The target is the Brix domain of bovine U3 small nucleolar ribonucleoprotein protein IMP4.

Target sequence: PKVMITTSRDPSSRLKMFAKELKLVFPGAQRMNRGRHEVGALVRACKANGVTDLLVVHEHRGTPVGLIVSHLPFGPTAYFTLCNVVMRHDIPDLGTASEAKPHLIMHGFSSRLGKRVSDILRYLFPVPKDDSRRVITFANQDDYISFRHHVYKKTNHRNVELTEVGPRFELKLYMIRLGTLE

Starting minibinder: QRVRFSLEAAKEMYKIARRLFDDFRRAKAAGSDDSLVSAKDFGLTDEEMDKLLNFIVTFFLIYAKIIEWLLNQ

Computed backbone of the complex, before any changes:
């Protein structure tokens, strides 16, 4: 996949920082400045550049509150609220970001809707490398999808040391549309 | 943050955290103050306590899921 990340118009410095941290999550992802672009123009430019997924983050009063994931060229588009965002610089003893292709853990997506949401999120990531020490977890429980990003080290045959890379957040799906953001 | 747990310990911690969180939410929904842990006892608002309990539950769930995944490789 080729992921493009942008923001709502006139983003705060905090929203820009969150978008930069999201870029670190997705291997090969790029950011684009929103500028004055209308949504249709964004989608057309992304299609022309072979982008497979467009992510748009939104804010309220400087706090990230929304994430839209639009699969290209024909959809679907999932709309999530964001909550409980903790940025990397607010996480103590932070793990090192890497371009390595992470392992994915998807928990709690057994319903029909859950399977659809899981597919939308899973397709944002390339096939994991077997020797990668990055793990990304989407845990769907208590009406939210928790996102966490760690690096791991096996310390012995049954123990694992985890170091959080961040950011942390929760997602709540509120809409899926069959098409793109256009 | 760097942490180290066995799978069995992580699962046990998850069970404890889940019970405390569910009980806290049960008490709040009932308008009672008889929960096993109280926001007041920790110097927190109810919203802060809910966030803390949710974080702890989520932490141990995810830790256990990562260890399970690694052991099943």
């Amino acid at each position: 996949p080729k992921v493009m990340i942008t923001t709502s118009r006139d983003p705060s410095s905090r929203l820009k920082m969150f978008a930069k941290e999201l870029k670190l999550v997705f291997p090969g992802a790029q950011r684009m400045n929103r500028g004055r672009h209308e949504v249709g123009a964004l989608v057309r430019a992304c299609k022309a550049n072979g982008v497979t997924d467009l992510l748009v983050v939104h804010e309220h009063r400087g706090t990230p509150v929304g994430l839209i994931v639009s699969h290209l060229p024909f959809g679907p588009t999932a709309y999530f609220t964001l909550c409980n965002v903790v940025m990397r610089h607010d996480i103590p003893d932070l793990g090192t970001a890497s371009e390595a292709k992470p392992h994915l853990i998807m928990h709690g997506f057994s319903s029909r809707l859950g399977k659809r949401v899981s597919d939308i999120l899973r397709y944002l990531f390339p096939v994991p490398k077997d020797d990668s020490r990055r793990v990304i977890t989407f845990a769907n429980q208590d009406d939210y999808i928790s996102f966490r990003h760690h690096v791991y080290k096996k310390t012995n045959h049954r123990n694992v040391e985890l170091t959080e890379v961040g950011p942390r957040f929760e997602l709540k799906l509120y809409m899926i549309r069959l098409g793109t953001l256009e | 943050q760097r942490v180290r747990f066995s799978l069995e310990a992580a699962k046990e911690m998850y069970k404890i955290a889940r019970r405390l969180f569910d009980d806290f939410r049960r008490a709040k929904a009932a308008g009672s103050d008889d929960s096993l842990v109280s926001a007041k006892d920790f110097g927190l608002t109810d919203e802060e306590m809910d966030k803390l309990l949710n974080f702890i539950v989520t932490f141990f769930l995810i830790y256990a899921k990562i260890i399970e995944w690694l052991l099943n490789q």

All structures and changes in binding described here come from computation rather than experiment.

The first variant, Thr58→Leu in the binder's second helix, ranks worse than the starting sequence, which remains the working design. Threonine only grazes a polar target patch of Gln141, Ser146, Arg148 and Glu170, whereas leucine rests against Arg148. Farther away, the binder's N-terminal segment loses backbone hydrogen bonds to target Pro92 and Leu162, which may outweigh the added packing.

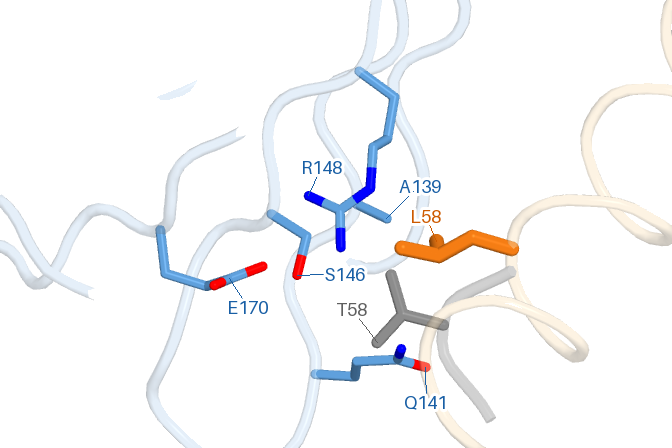
Thr58→Leu, with the old side chain in gray, the new one in orange and target residues, including Gln141, Ser146 and Arg148, in blue. In every panel, a dashed line is a polar contact in that particular model; a bond that most other predictions lack is treated as absent in the text.

Phe55→Asp, in the same helix, is predicted to be harmful. Phenylalanine lies against target Arg168. Aspartate forms salt bridges with that arginine and target Arg148, but also approaches the like-charged Glu170 of the target. Repulsion and the loss of aromatic packing plausibly cost more than the ion pairs return.

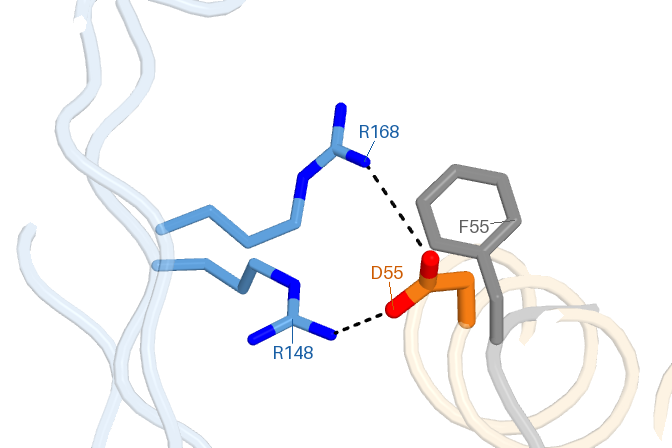
Phe55→Asp beside target Arg148 and Arg168.

With Thr58→His, predicted affinity is essentially unchanged, and threonine stays. Histidine reaches farther into the polar patch, hydrogen bonding to target Asp142, Ser146 and the backbone of Gln141. Its polar ring seems to suit the site better than leucine does, although the added bonds bring no net gain.

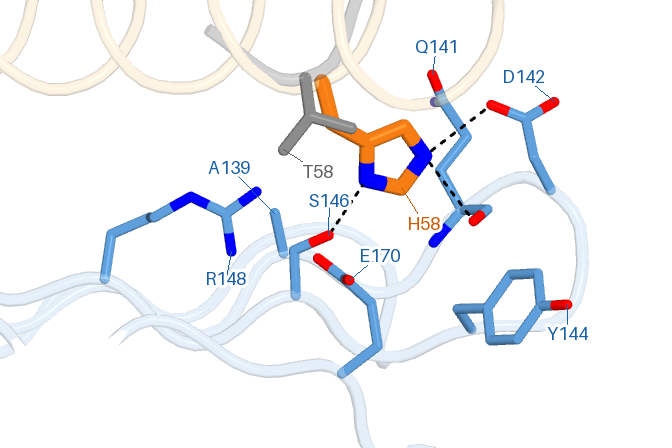
Thr58→His among target Gln141, Asp142 and Ser146.

Arg4→Thr, in the binder's N-terminal strand, is predicted to be harmless, and the working design stays as it is. Both side chains touch target Asn159, suggesting that this contact needs neither the length nor the charge of arginine.

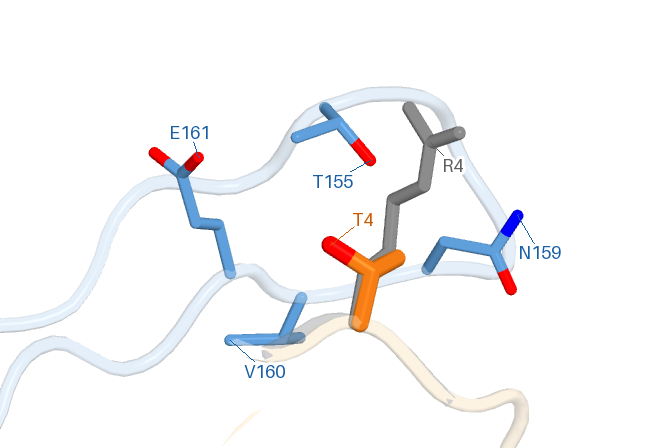
Arg4→Thr near target Thr155, Asn159 and Glu161.

Lys65→Tyr, in the second helix, lowers predicted affinity. Lysine lies along target His107, while tyrosine meets target Ile105 and hydrogen bonds to the neighboring Leu104 backbone. The binder shifts on the target and loses its backbone bonds to target Pro92 and Leu162. The rigid ring may fit only at the expense of this pairing.

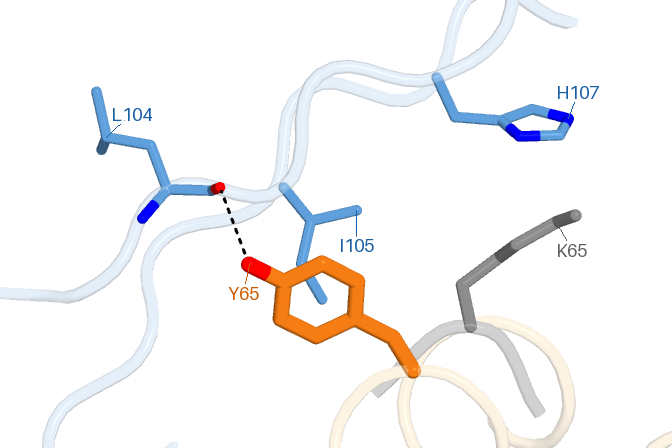
Lys65→Tyr with target Leu104, Ile105 and His107.

The strand mutation Arg2→Val ranks about level with the working design and is not adopted. Valine preserves contact with target Glu161 but cannot replace arginine's salt bridge to it, so that ion pair appears to contribute little.

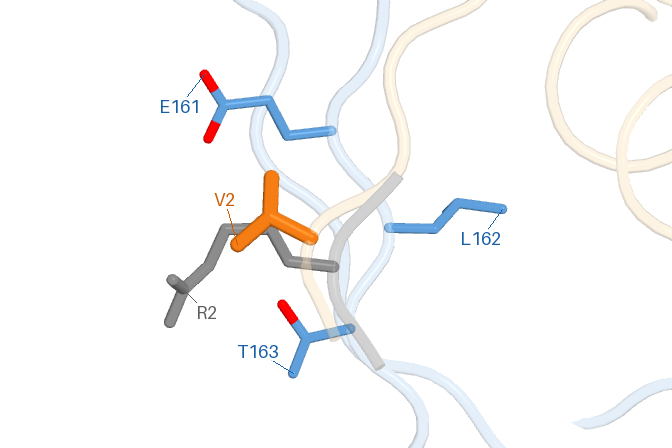
Arg2→Val alongside target Glu161, Leu162 and Thr163.

Ile62→Leu, in the second helix, ranks far worse. Isoleucine nestles against Thr137, Ala139 and Arg148 on the target's strands. Leucine keeps the arginine contact but exchanges the others for target His150. Binder Leu61, Ile66 and Trp69 also lose contacts, with target Gln141, His150 and Ile105 respectively. Because the two side chains are isomers, branching shape probably governs how this stretch of helix settles.

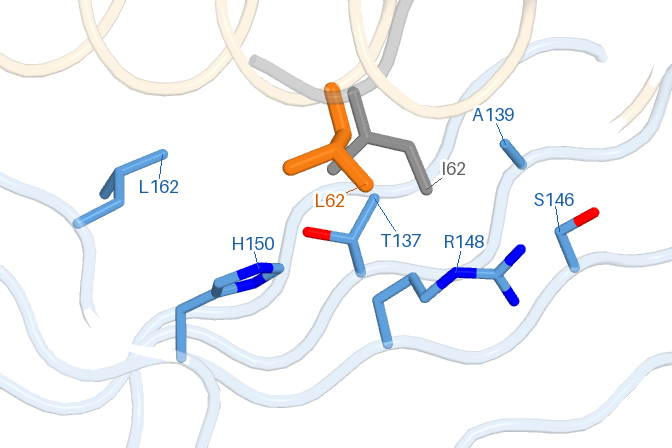
Ile62→Leu facing target Thr137, Ala139, Arg148 and His150.

Combining Lys51→Thr, Thr58→Tyr and Trp69→Leu in the second helix gives much lower predicted affinity. Position 51 loses a faint contact with target Asn84, and Tyr58 meets target Ala139 and hydrogen bonds to Ser146. Leu69 retains tryptophan's contact with target His103 but not with Ile105. The binder also moves, losing its backbone pairing with target Leu162. Removing the broad indole ring is a possible cause, but the effects cannot be separated.

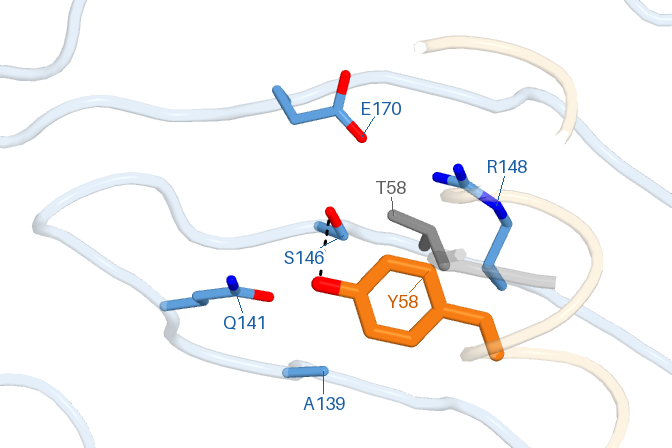
Thr58→Tyr near target Ala139, Gln141 and Ser146.

The variant carrying Gln1→Gly, Arg4→Thr and Lys65→Leu ranks better and becomes the working design. At the N-terminus, glycine gives up glutamine's packing against target Pro92 but keeps the backbone bonds to Pro92 and Glu164. Thr4 now only brushes target Asn159 and its surroundings, and Leu65 preserves the contact with target His107 without lysine's charge. Binder Phe5 and Ser6 gain backbone hydrogen bonds to target Val160 and Asn159, while binder Tyr63 loses its bond to Val160. Longer strand pairing may contribute, although the same bonds appear with Thr58→His without benefit. Arg4→Thr is neutral alone, and no single mutation can take the credit.

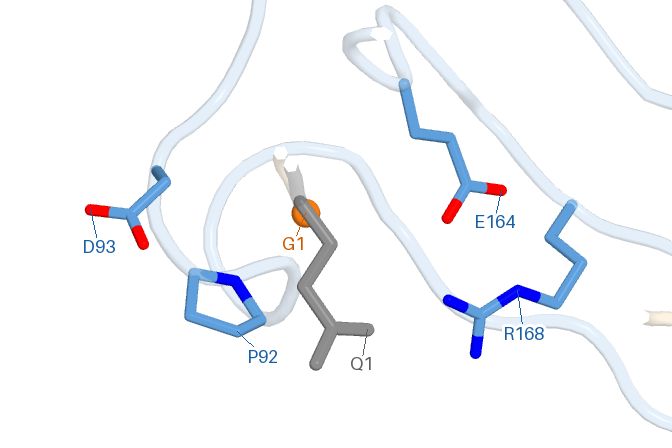
Gln1→Gly beside target Pro92, Asp93 and Glu164.

Phe5→Met, in the strand, is predicted to be helpful and is carried forward. Both residues make the same backbone pairing with target Val160. The additions lie elsewhere, with binder Thr4 now against target Glu161 and binder Leu65 against target Ile105. Flexible methionine may let strand and helix seat more closely, but its own contacts do not explain the gain.

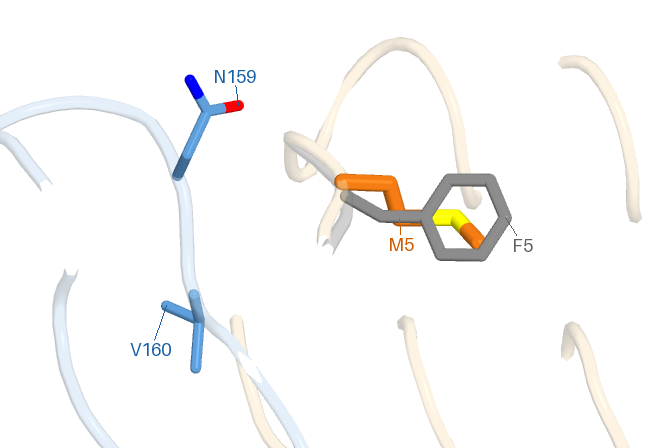
Phe5→Met next to target Asn159 and Val160.

Predicted affinity falls when Tyr14→Asn in the first helix accompanies Ile67→Tyr and Leu70→Ile in the second. Position 14 loses its marginal contact with target Gln141. Tyr67 stays on target Val160 and adds a hydrogen bond to the Arg158 backbone, while Ile70 adds target Lys154 to leucine's partners, Tyr152 and Val160. Meanwhile, binder Arg2 trades its salt bridge with target Glu161 for one with Asp93, and binder Thr4 leaves that glutamate. This rearrangement may offset the new contacts, though it cannot be traced to one mutation.

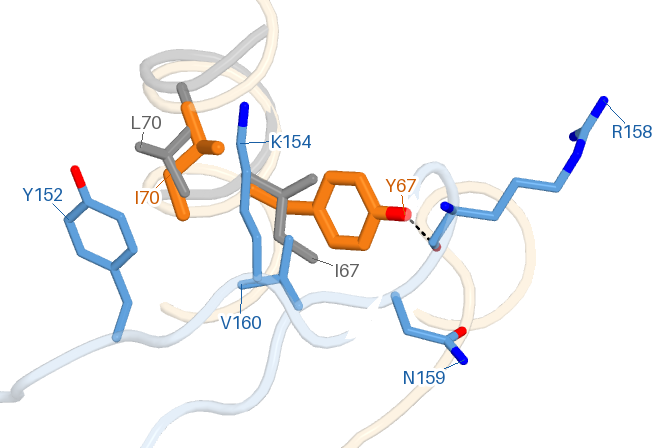
Leu70→Ile and Ile67→Tyr with target Tyr152, Lys154, Arg158 and Val160.

Together, Thr4→Val, Met5→Ile and Ile67→Phe rank worse than the working design. Valine touches target Asn159 and Glu161 as threonine does, and Phe67 extends from target Val160 onto Arg158 and Asn159. Ile5, however, no longer pairs with the Val160 backbone, and binder Ser6 loses its bond to Asn159. Fraying at this end of the strand is a plausible cause, whichever mutation produces it.

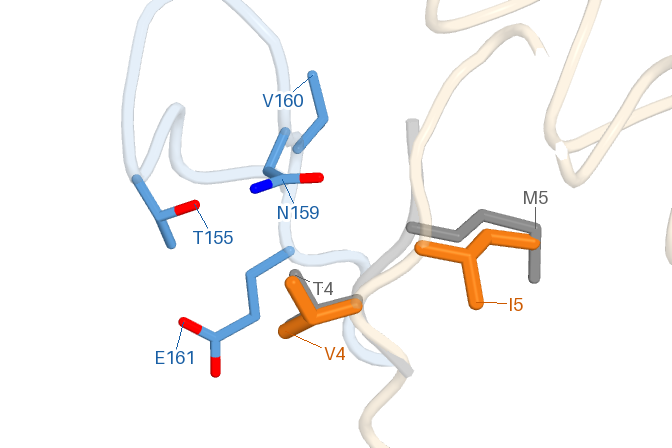
Thr4→Val and Met5→Ile opposite target Asn159, Val160 and Glu161.

Tyr63→Arg, in the second helix, gives slightly higher predicted affinity and joins the working design. Like tyrosine, arginine leans on target Leu162, and it adds a hydrogen bond to target His150. A long aliphatic stem with a polar tip can serve both roles, which may account for the small gain.

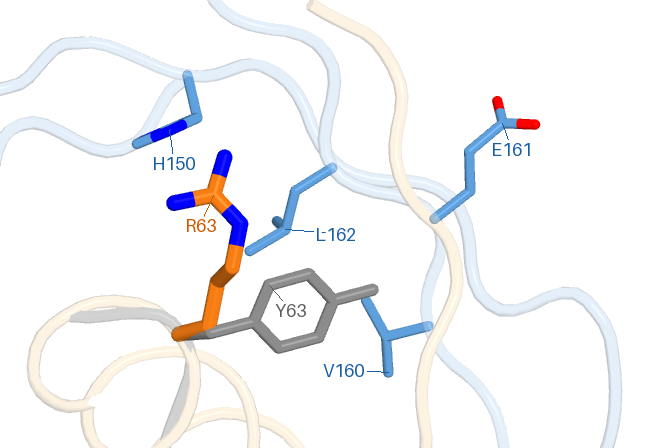
Tyr63→Arg near target His150 and Leu162.

Arg18→His, in the first helix, ranks slightly worse. Arginine hydrogen bonds to target Gln141 and forms a salt bridge with Asp142, whereas the shorter, mostly neutral histidine makes no lasting contact. Binder Phe21 and Arg25 also disengage from target Asp142 and Asp143, suggesting that this acidic loop modestly favors a long, positive partner.

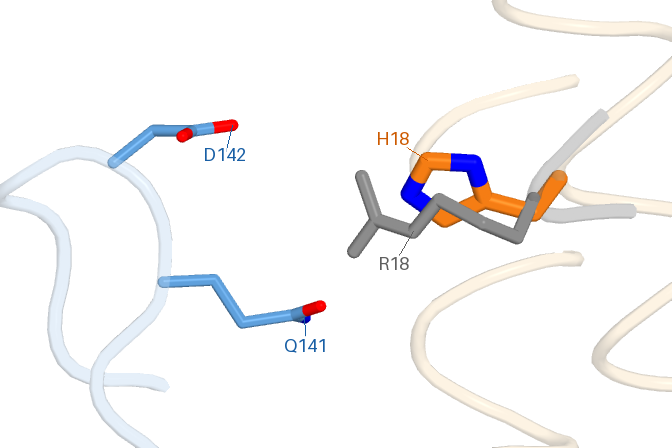
Arg18→His with target Gln141 and Asp142.

The combination of Ser6→Tyr, Tyr14→His and Trp69→Ser is predicted to be very harmful. In the loop after the binder's strand, Tyr6 lies against target Arg158 and Asn159 in place of serine's backbone bond, and binder Met5 loses its pairing with target Val160. His14 lacks tyrosine's light contact with target Gln141. Ser69 scarcely reaches target Ile105, where tryptophan spans His103, Ile105 and Tyr152. Both variants that shrink Trp69 fare much worse, which points to a role for the large ring, although neither isolates it.

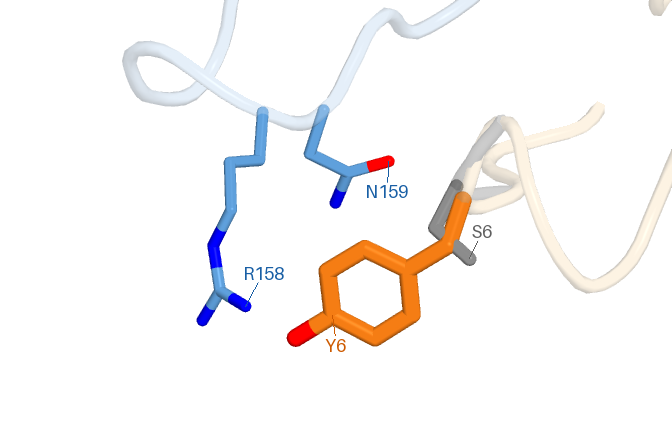
Ser6→Tyr beside target Arg158 and Asn159.

The best design overall carries Gln1→Gly, Arg4→Thr, Phe5→Met, Tyr63→Arg and Lys65→Leu. It ranks far better than the start, and its interface is predicted with confidence.

Final sequence: GRVTMSLEAAKEMYKIARRLFDDFRRAKAAGSDDSLVSAKDFGLTDEEMDKLLNFIVTFFLIRALIIEWLLNQ

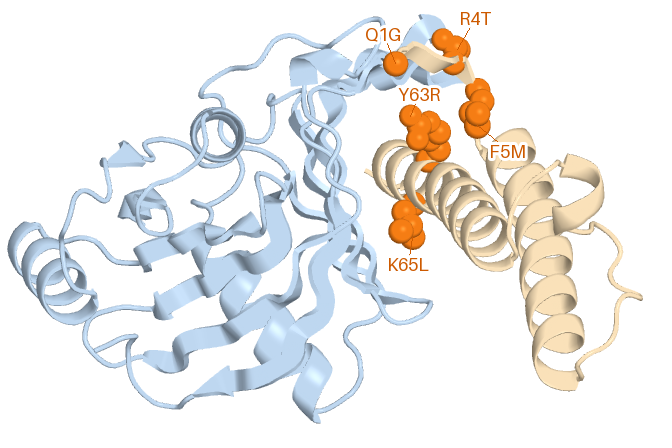
The final complex, with the target in pale blue, the binder in pale orange and side chains that differ from the start as orange spheres.

The predictions favor a binder that pairs a short strand with the target while laying a helix across the target's strands. Binder residues 1 to 6 supply backbone hydrogen bonds to target Pro92, Asn159, Val160, Leu162 and Glu164. Positions 2 and 4 tolerate smaller, uncharged side chains, and position 5 prefers methionine to phenylalanine.

In the binder's second helix, the clearest preferences are isoleucine over leucine at 62 and phenylalanine over aspartate at 55, with a large aromatic ring probably needed at 69. Leu61, Ile66, Ile67 and Leu70 complete the nonpolar face, although none is varied alone. Position 65 accommodates leucine, position 58 accepts polar threonine or histidine, and arginines at 63 and at 18 in the first helix offer small advantages near target His150 and Asp142. The predictions disfavor leucine at 58, tyrosine at 65 and, more generally, new side-chain contacts that come at the cost of strand pairing.